Mutations in a helical minibinder designed against a Streptomyces FCD domain

The starting design was a 66-residue minibinder that laid two helices against an FCD domain-containing protein from an unclassified Streptomyces. All structures were computed, and each effect on binding reported here came from calculation rather than experiment.

Target sequence: MALPSAEDVAELDSLRGALEDLAVRQVIARASDEDLASLAKTADMMERAVDAHEMVRCDIAFHDAVFAAAGHQRLADAWDGIRCQVHLFLLTRIGLTTEGYLDCIPREHRELVAALRARDTEAALELFATHRRHAVEVVVGATDLG

Starting binder sequence: MSESELERKLRQIRHFSKDLSLAVVVVINRYLKSLKGEGDYSEKEAIRSFEDIGEQVEEFIKQILQ

Folding the sequences together gives this model.
Amino acid sequence: MALPSAEDVAELDSLRGALEDLAVRQVIARASDEDLASLAKTADMMERAVDAHEMVRCDIAFHDAVFAAAGHQRLADAWDGIRCQVHLFLLTRIGLTTEGYLDCIPREHRELVAALRARDTEAALELFATHRRHAVEVVVGATDLG
Amino acid sequence: MSESELERKLRQIRHFSKDLSLAVVVVINRYLKSLKGEGDYSEKEAIRSFEDIGEQVEEFIKQILQ
């Protein structure tokens, strides 16, 4: 039974990153303040998550909402194409460790939302990238378990 | 379904199977460590993890059959 290599994980991450970068730009350029408020409510659901599994579901739902707010149908279709793989990636991440996860993820999403509401493209892109990097580093370490 | 379309789907399935294998092994290893007194991972938590993983298998199959 084959496991993903560090390169396989990096390929998923780089594709996710490219899609998220475009989504962030579209949201900042096009989403109404009402759309951004709705997105903020999705992030607020994470404050009520009682365990890491619920947090992962909320995390995926937040990203679904970001892609929806981008108003770019082909981008949403592309996200749908990798969504299951990203969800599995996050399940792998929490399976490796949940230390600090419940405390960190809601804060990170509040920061992402604040950058989007400020329409600060550079801050938002950097925050989304940093958010991805932490999980990638955890999982890439695990690909050495084989 | 054309042959090139089938080939693309088979490659997607192969990538997904690798991702799935890691997710499952991580859960198994964490639970086995817990049985040896290393960590705090219950049978209930492991079952929940397998259930969430299974949901993604079902979603992936729907995606592939489109």

The binder's helix 1 ran from the target's N-terminal segment to the region around target T92 to L96. Binder helix 2 followed the target helix bearing C84, H87 and L88, and made polar contacts with target D51, H53 and R57. Each candidate was built on and compared with the current lead, initially the starting design. All mutations were in the binder.

The L20->M variant showed greatly reduced predicted binding. In helix 1, L20 had only grazed target L88, and with methionine the binder could not be placed reliably. So small a contact did not explain so large a loss.

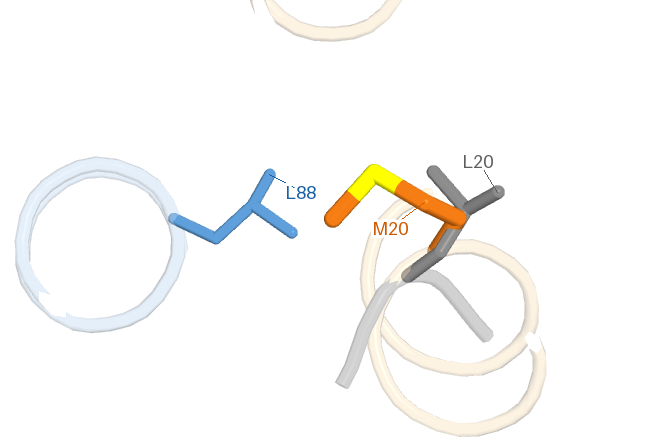
L20->M near target L88, with the variant laid onto the earlier design's pose, the old side chain gray, the new one orange and the target blue. Dashes in these pictures mark polar contacts in a single prediction; the text goes by what most predictions agree on, which may be fewer bonds.

As for L22->I, the modelled binder ended up binding far worse. Isoleucine kept the leucine's contacts with target P4 and T92, but elsewhere in helix 1, K18 lost target A2 and L3, and S21 lost target M1. Branching closer to the backbone may have shifted the helix against the target's N-terminus.

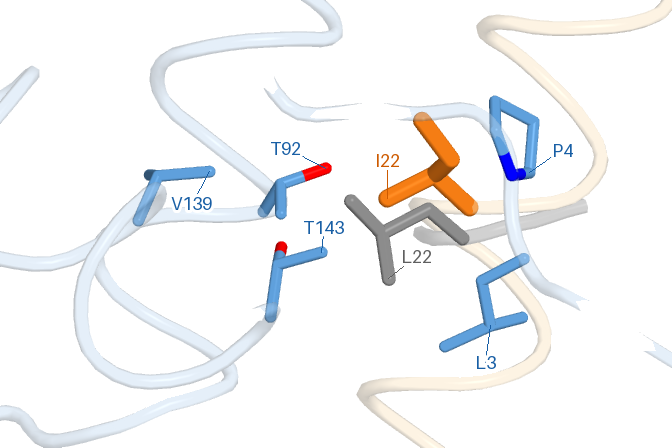
L22->I with target L3, P4, T92, V139 and T143.

K18->G was evaluated for its predicted effect on binding, and the call was unfavorable. The lysine had lain along target A2, L3 and P4 and formed a salt bridge with target D8. Glycine, lacking a side chain, gave up the bridge and only brushed A2 and P4.

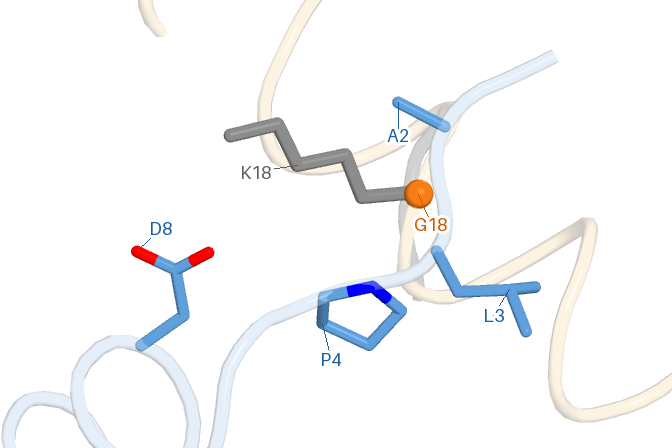
K18->G with target A2, L3, P4 and D8.

The E59->I variant was expected to bind more strongly than the current lead. In helix 2, the glutamate had scarcely reached target C84, whereas isoleucine rested against it, and binder Q63 gained a hydrogen bond to target D80. A nonpolar side chain probably suited the largely nonpolar cysteine better than a carboxylate did. This candidate became the current lead.

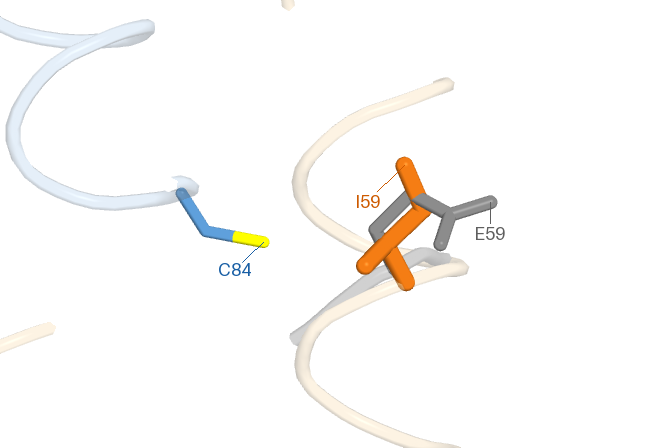
E59->I with target C84.

In the modelled complex, the variant combining L22->P and F60->N bound far less favorably than the current lead. L22 had contacted target P4 and T92, and F60 in helix 2 had lightly touched target C84, but no dependable arrangement emerged for the variant. Proline can disrupt a helix and asparagine removes a large nonpolar group, so either could have been responsible.

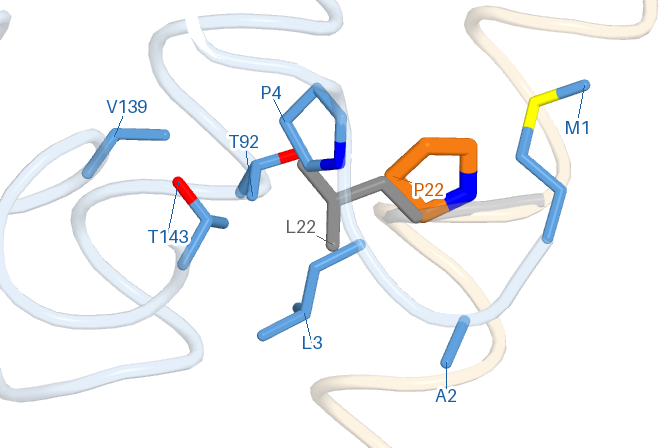
L22->P with target M1 to P4, T92, V139 and T143.

The V25->R variant showed essentially unchanged predicted binding. In helix 1, the valine had made no consistent target contact, while the longer arginine reached target L3. The hydrogen bond from binder Q63 to target D80 disappeared, possibly offsetting that gain, and the mutation was not kept.

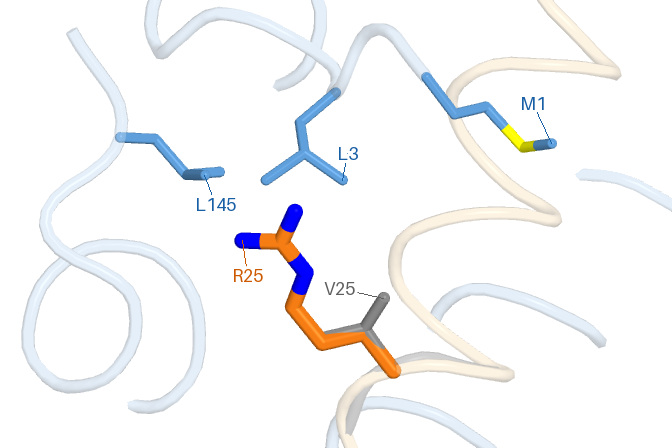
V25->R with target M1, L3 and L145.

With S21->A and I28->V together, the binder ended up binding better in the prediction. Both lay in helix 1. Alanine, like serine, only skimmed the target's N-terminus, and neither residue at position 28 engaged the target steadily, although binder L22 gained a contact with target L145. Alanine's preference for helices may have helped, but neither mutation was tested alone. Both were carried forward.

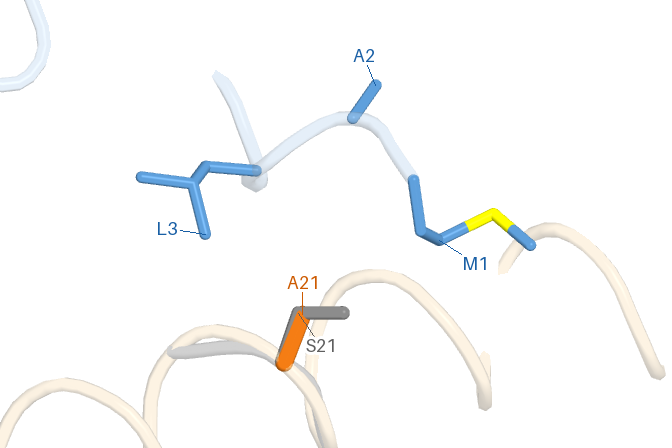
S21->A with target M1, A2 and L3.

The pair Q56->R and F60->Y was evaluated, and the computed call was strongly unfavorable. In helix 2, Q56 had hydrogen bonded to target H87 and nestled against H87 and L88. Arginine still touched H87, but lost the bond and the L88 contact and brought a positive charge near target R83. Tyrosine made fuller contact than phenylalanine, meeting target C84 and Q85, while binder L22 lost target L145. Charge repulsion was a plausible cause, though it was not isolated.

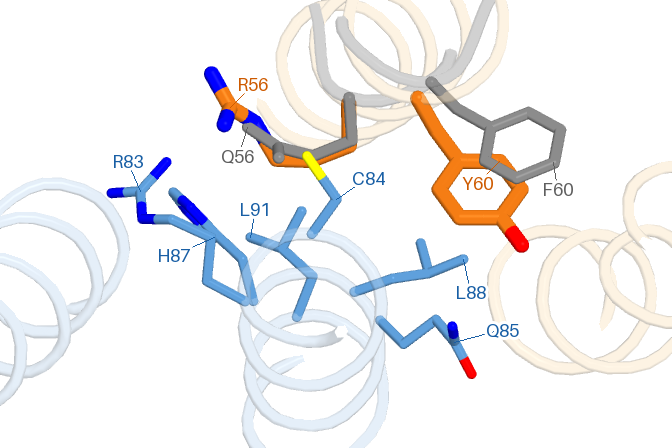
Q56->R and F60->Y with target R83, C84, Q85, H87, L88 and L91.

The F16->Y variant was expected to bind more weakly than the current lead. In helix 1, tyrosine retained the phenylalanine's contact with target L88 and added Q85. Several contacts appeared elsewhere, but binder Q56 lost L88. The added hydroxyl formed no hydrogen bond to the target and may have been costly to bury beside a leucine.

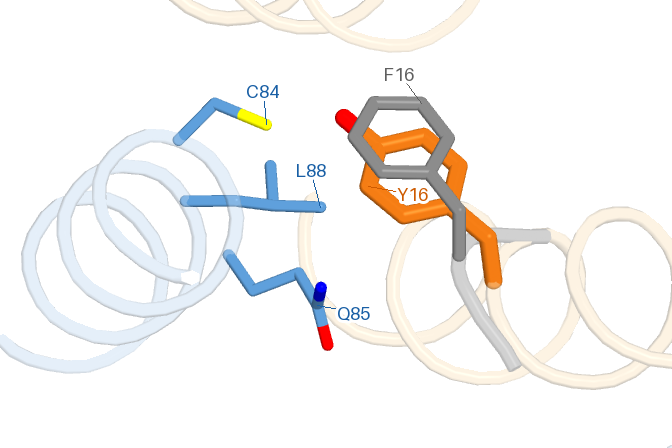
F16->Y with target C84, Q85 and L88.

In the modelled complex, the R30->H variant bound less favorably than the current lead. The helix 1 arginine had hydrogen bonded to the backbone of target I94. The shorter histidine bonded instead to the backbone of target G95 and leaned on that residue. Binder E45 gained a backbone hydrogen bond to target H53, and binder K18 lost target A2. These exchanges did not clearly account for the decline.

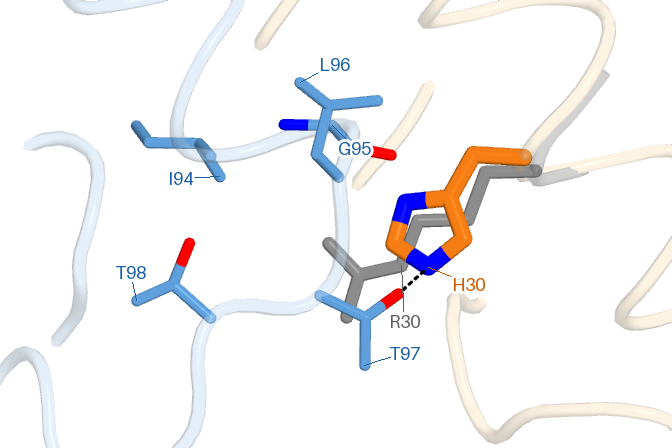
R30->H with target I94 to T98.

The variant carrying D19->N and R30->Y showed sharply reduced predicted binding. In helix 1, D19 had been in marginal contact with target P4, Q85, L88 and T92, and asparagine hydrogen bonded to Q85. Tyrosine traded the arginine's bond to target I94 for one to the T92 backbone and lay against target G95 and L96. Binder K18 lost target A2 and L3, and binder V26 lost G95. The new contacts may have come at the cost of displacing helix 1, with neither mutation singled out.

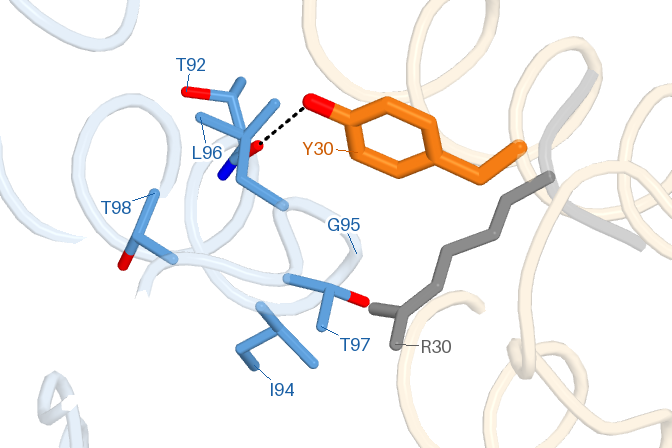
R30->Y with target T92 and I94 to T98.

As for A21->G with R48->K, the modelled binder ended up binding worse. Position 21 remained in faint contact with the target's N-terminus. In helix 2, lysine preserved the arginine's salt bridge to target D51 and contact with H53, and no longer sat close to the like-charged target R57. Binder L22 lost target L145. Glycine may have weakened helix 1, but the two effects could not be separated.

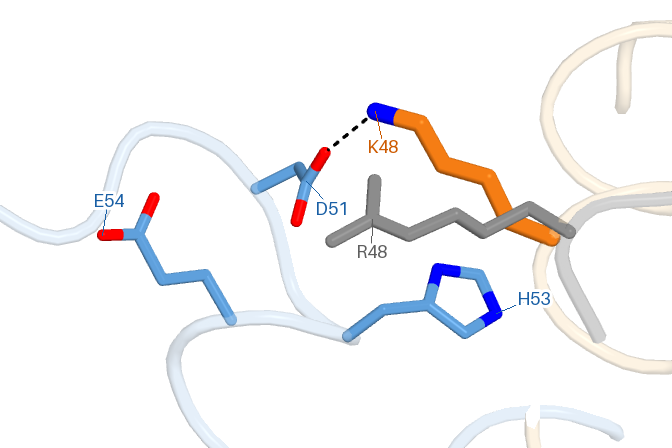
R48->K with target D51, H53 and E54.

L22->K and Q56->F were evaluated together, and the computed call was strongly unfavorable. L22 had sat among target P4, T92, T143 and L145, and Q56 had hydrogen bonded to target H87. The variant yielded no trustworthy docked structure. Either a charge in the leucine's largely nonpolar site or the loss of the glutamine's amide could have contributed.

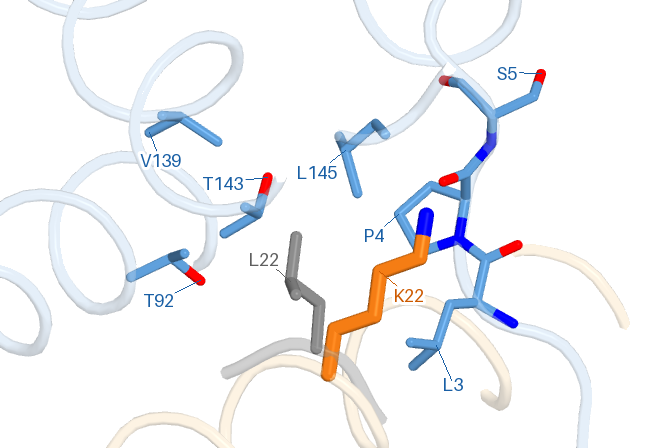
L22->K, laid onto the earlier design's pose, with target L3, P4, S5, T92, V139, T143 and L145.

The F16->D variant was expected to bind far more weakly than the current lead. The ring against target L88 gave way to a small, charged side chain, and the binder's position became uncertain. Together with the tyrosine result, this suggested that position 16 preferred a wholly nonpolar group.

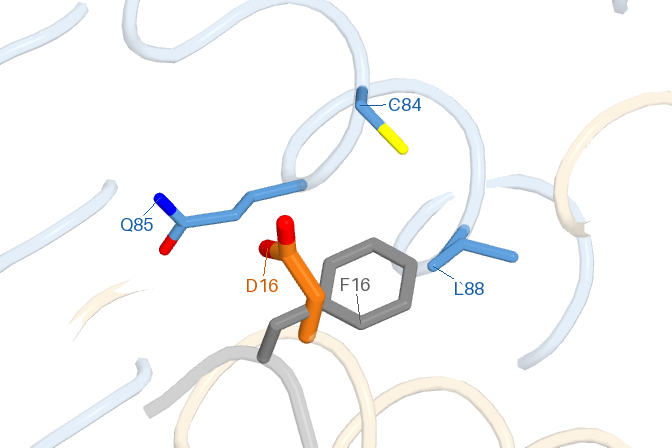
F16->D with target C84, Q85 and L88.

In the modelled complex, the K18->F variant bound much less favorably than the current lead. Phenylalanine touched target A2 and D8, but lost the lysine's salt bridge and its contacts with target L3 and P4. Gains at binder D19 and A23 did not compensate. The ring probably left the D8 carboxylate covered without a charged partner.

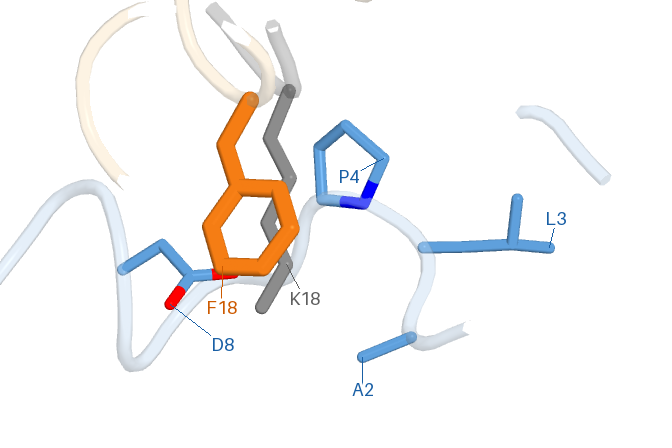
K18->F with target A2, L3, P4 and D8.

The D19->M variant showed improved predicted binding. Where aspartate had made only glancing contacts, methionine settled among target P4, L12, Q85, L88 and F89. Binder F16 also reached target C84, and the backbone of binder A23 hydrogen bonded to target T92, although K18 lost target A2 and L22 lost target L145. A flexible, nonpolar side chain appeared to fill a mostly hydrophobic pocket that suited a carboxylate poorly. This candidate became the current lead.

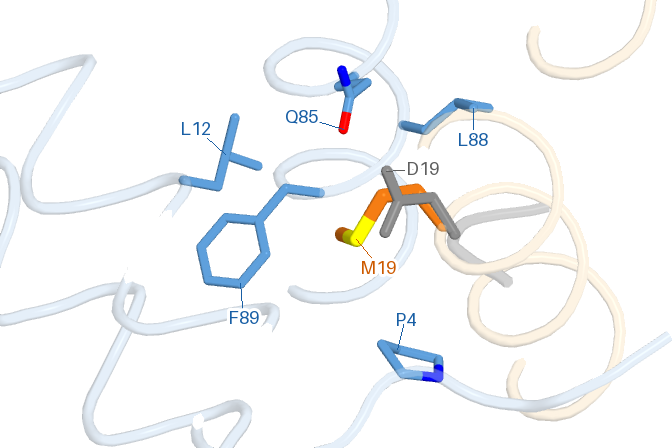
D19->M with target P4, L12, Q85, L88 and F89.

With A21->L and R30->V, the modelled binder ended up binding about as well as before. Leucine extended the alanine's contact with target M1 to L3 and P4. Valine touched target G95 but gave up the arginine's hydrogen bonds to the I94 and G95 backbone. Binder Y41 gained a bond to that I94 backbone, while binder M19 lost P4 and binder A23 lost its bond to target T92. Gains and losses may have cancelled, and neither mutation was kept.

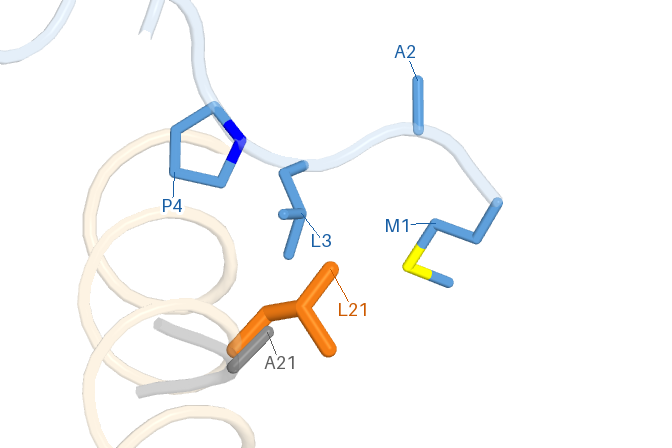
A21->L with target M1, A2, L3 and P4.

S17->D was evaluated for its predicted effect on binding, and the call was neutral. Both side chains at this helix 1 position lay at the fringe of target M1 and A2, which probably explained the tolerance. Binder L22 and V25 picked up target L145 and L3, respectively, without evident benefit, and the current lead was retained.

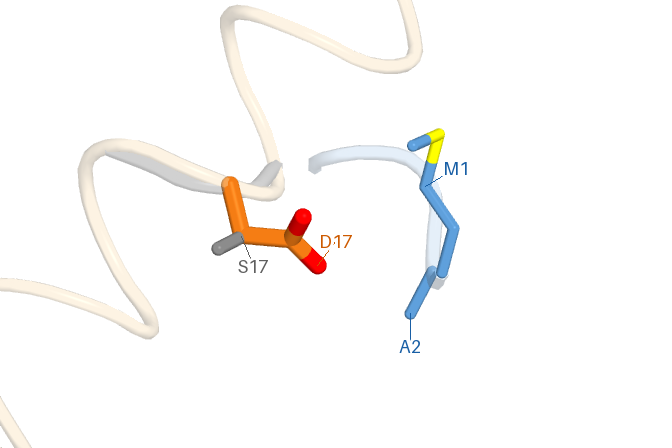
S17->D with target M1 and A2.

The K18->L variant was expected to bind more weakly than the current lead. Leucine kept the contact with target P4 but lost L3 and the salt bridge to D8. Glycine, phenylalanine and leucine had all removed that bridge and all fared worse, which pointed to the lysine's charge as important.

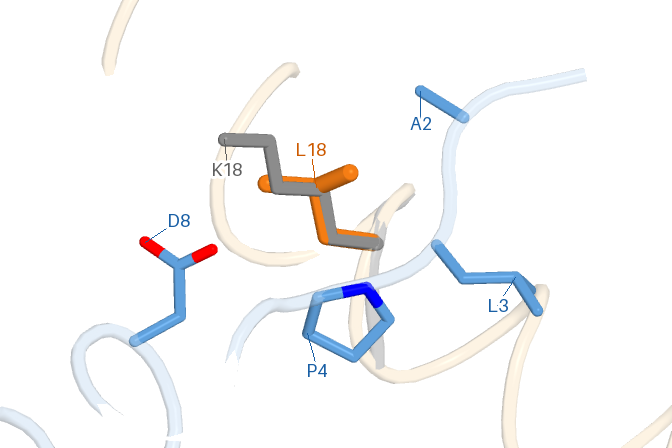
K18->L with target A2, L3, P4 and D8.

The best design overall carried D19->M, S21->A, I28->V and E59->I. It was predicted to bind far better than the starting design, and its interface was modelled with confidence.

Final binder sequence: MSESELERKLRQIRHFSKMLALAVVVVVNRYLKSLKGEGDYSEKEAIRSFEDIGEQVEIFIKQILQ

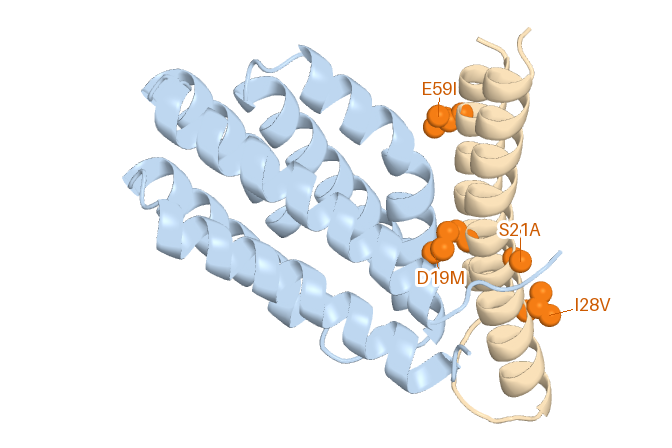
The final complex, with the target pale blue, the binder pale orange and the side chains that differ from the start shown as orange spheres.

For this target, the predictions favored a nonpolar center on the binder: methionine at 19 in the pocket formed by target P4, L12, L88 and F89, phenylalanine at 16 against target L88, leucine at 22 between target P4 and T92, and isoleucine at 59 against target C84. They also favored lysine at 18 to pair with target D8, and keeping leucine at 20 for reasons the contacts did not reveal. Glutamine at 56, bonded to target H87, and alanine at 21 were supported only by paired mutations. Arginine at 30 bonded to the target backbone and outperformed histidine, but was dispensable in one combination. Binder R48, D52 and E55 formed salt bridges with target D51 or R57, though their contributions were not isolated, and positions 17 and 25 each tolerated a charged substitute.

The predictions argued against acidic side chains at binder positions 16, 19 and 59, uncharged ones at 18, and even conservative swaps at 16, 20 and 22. Less certainly, they disfavored a positive charge near target R83 and glycine or proline within helix 1.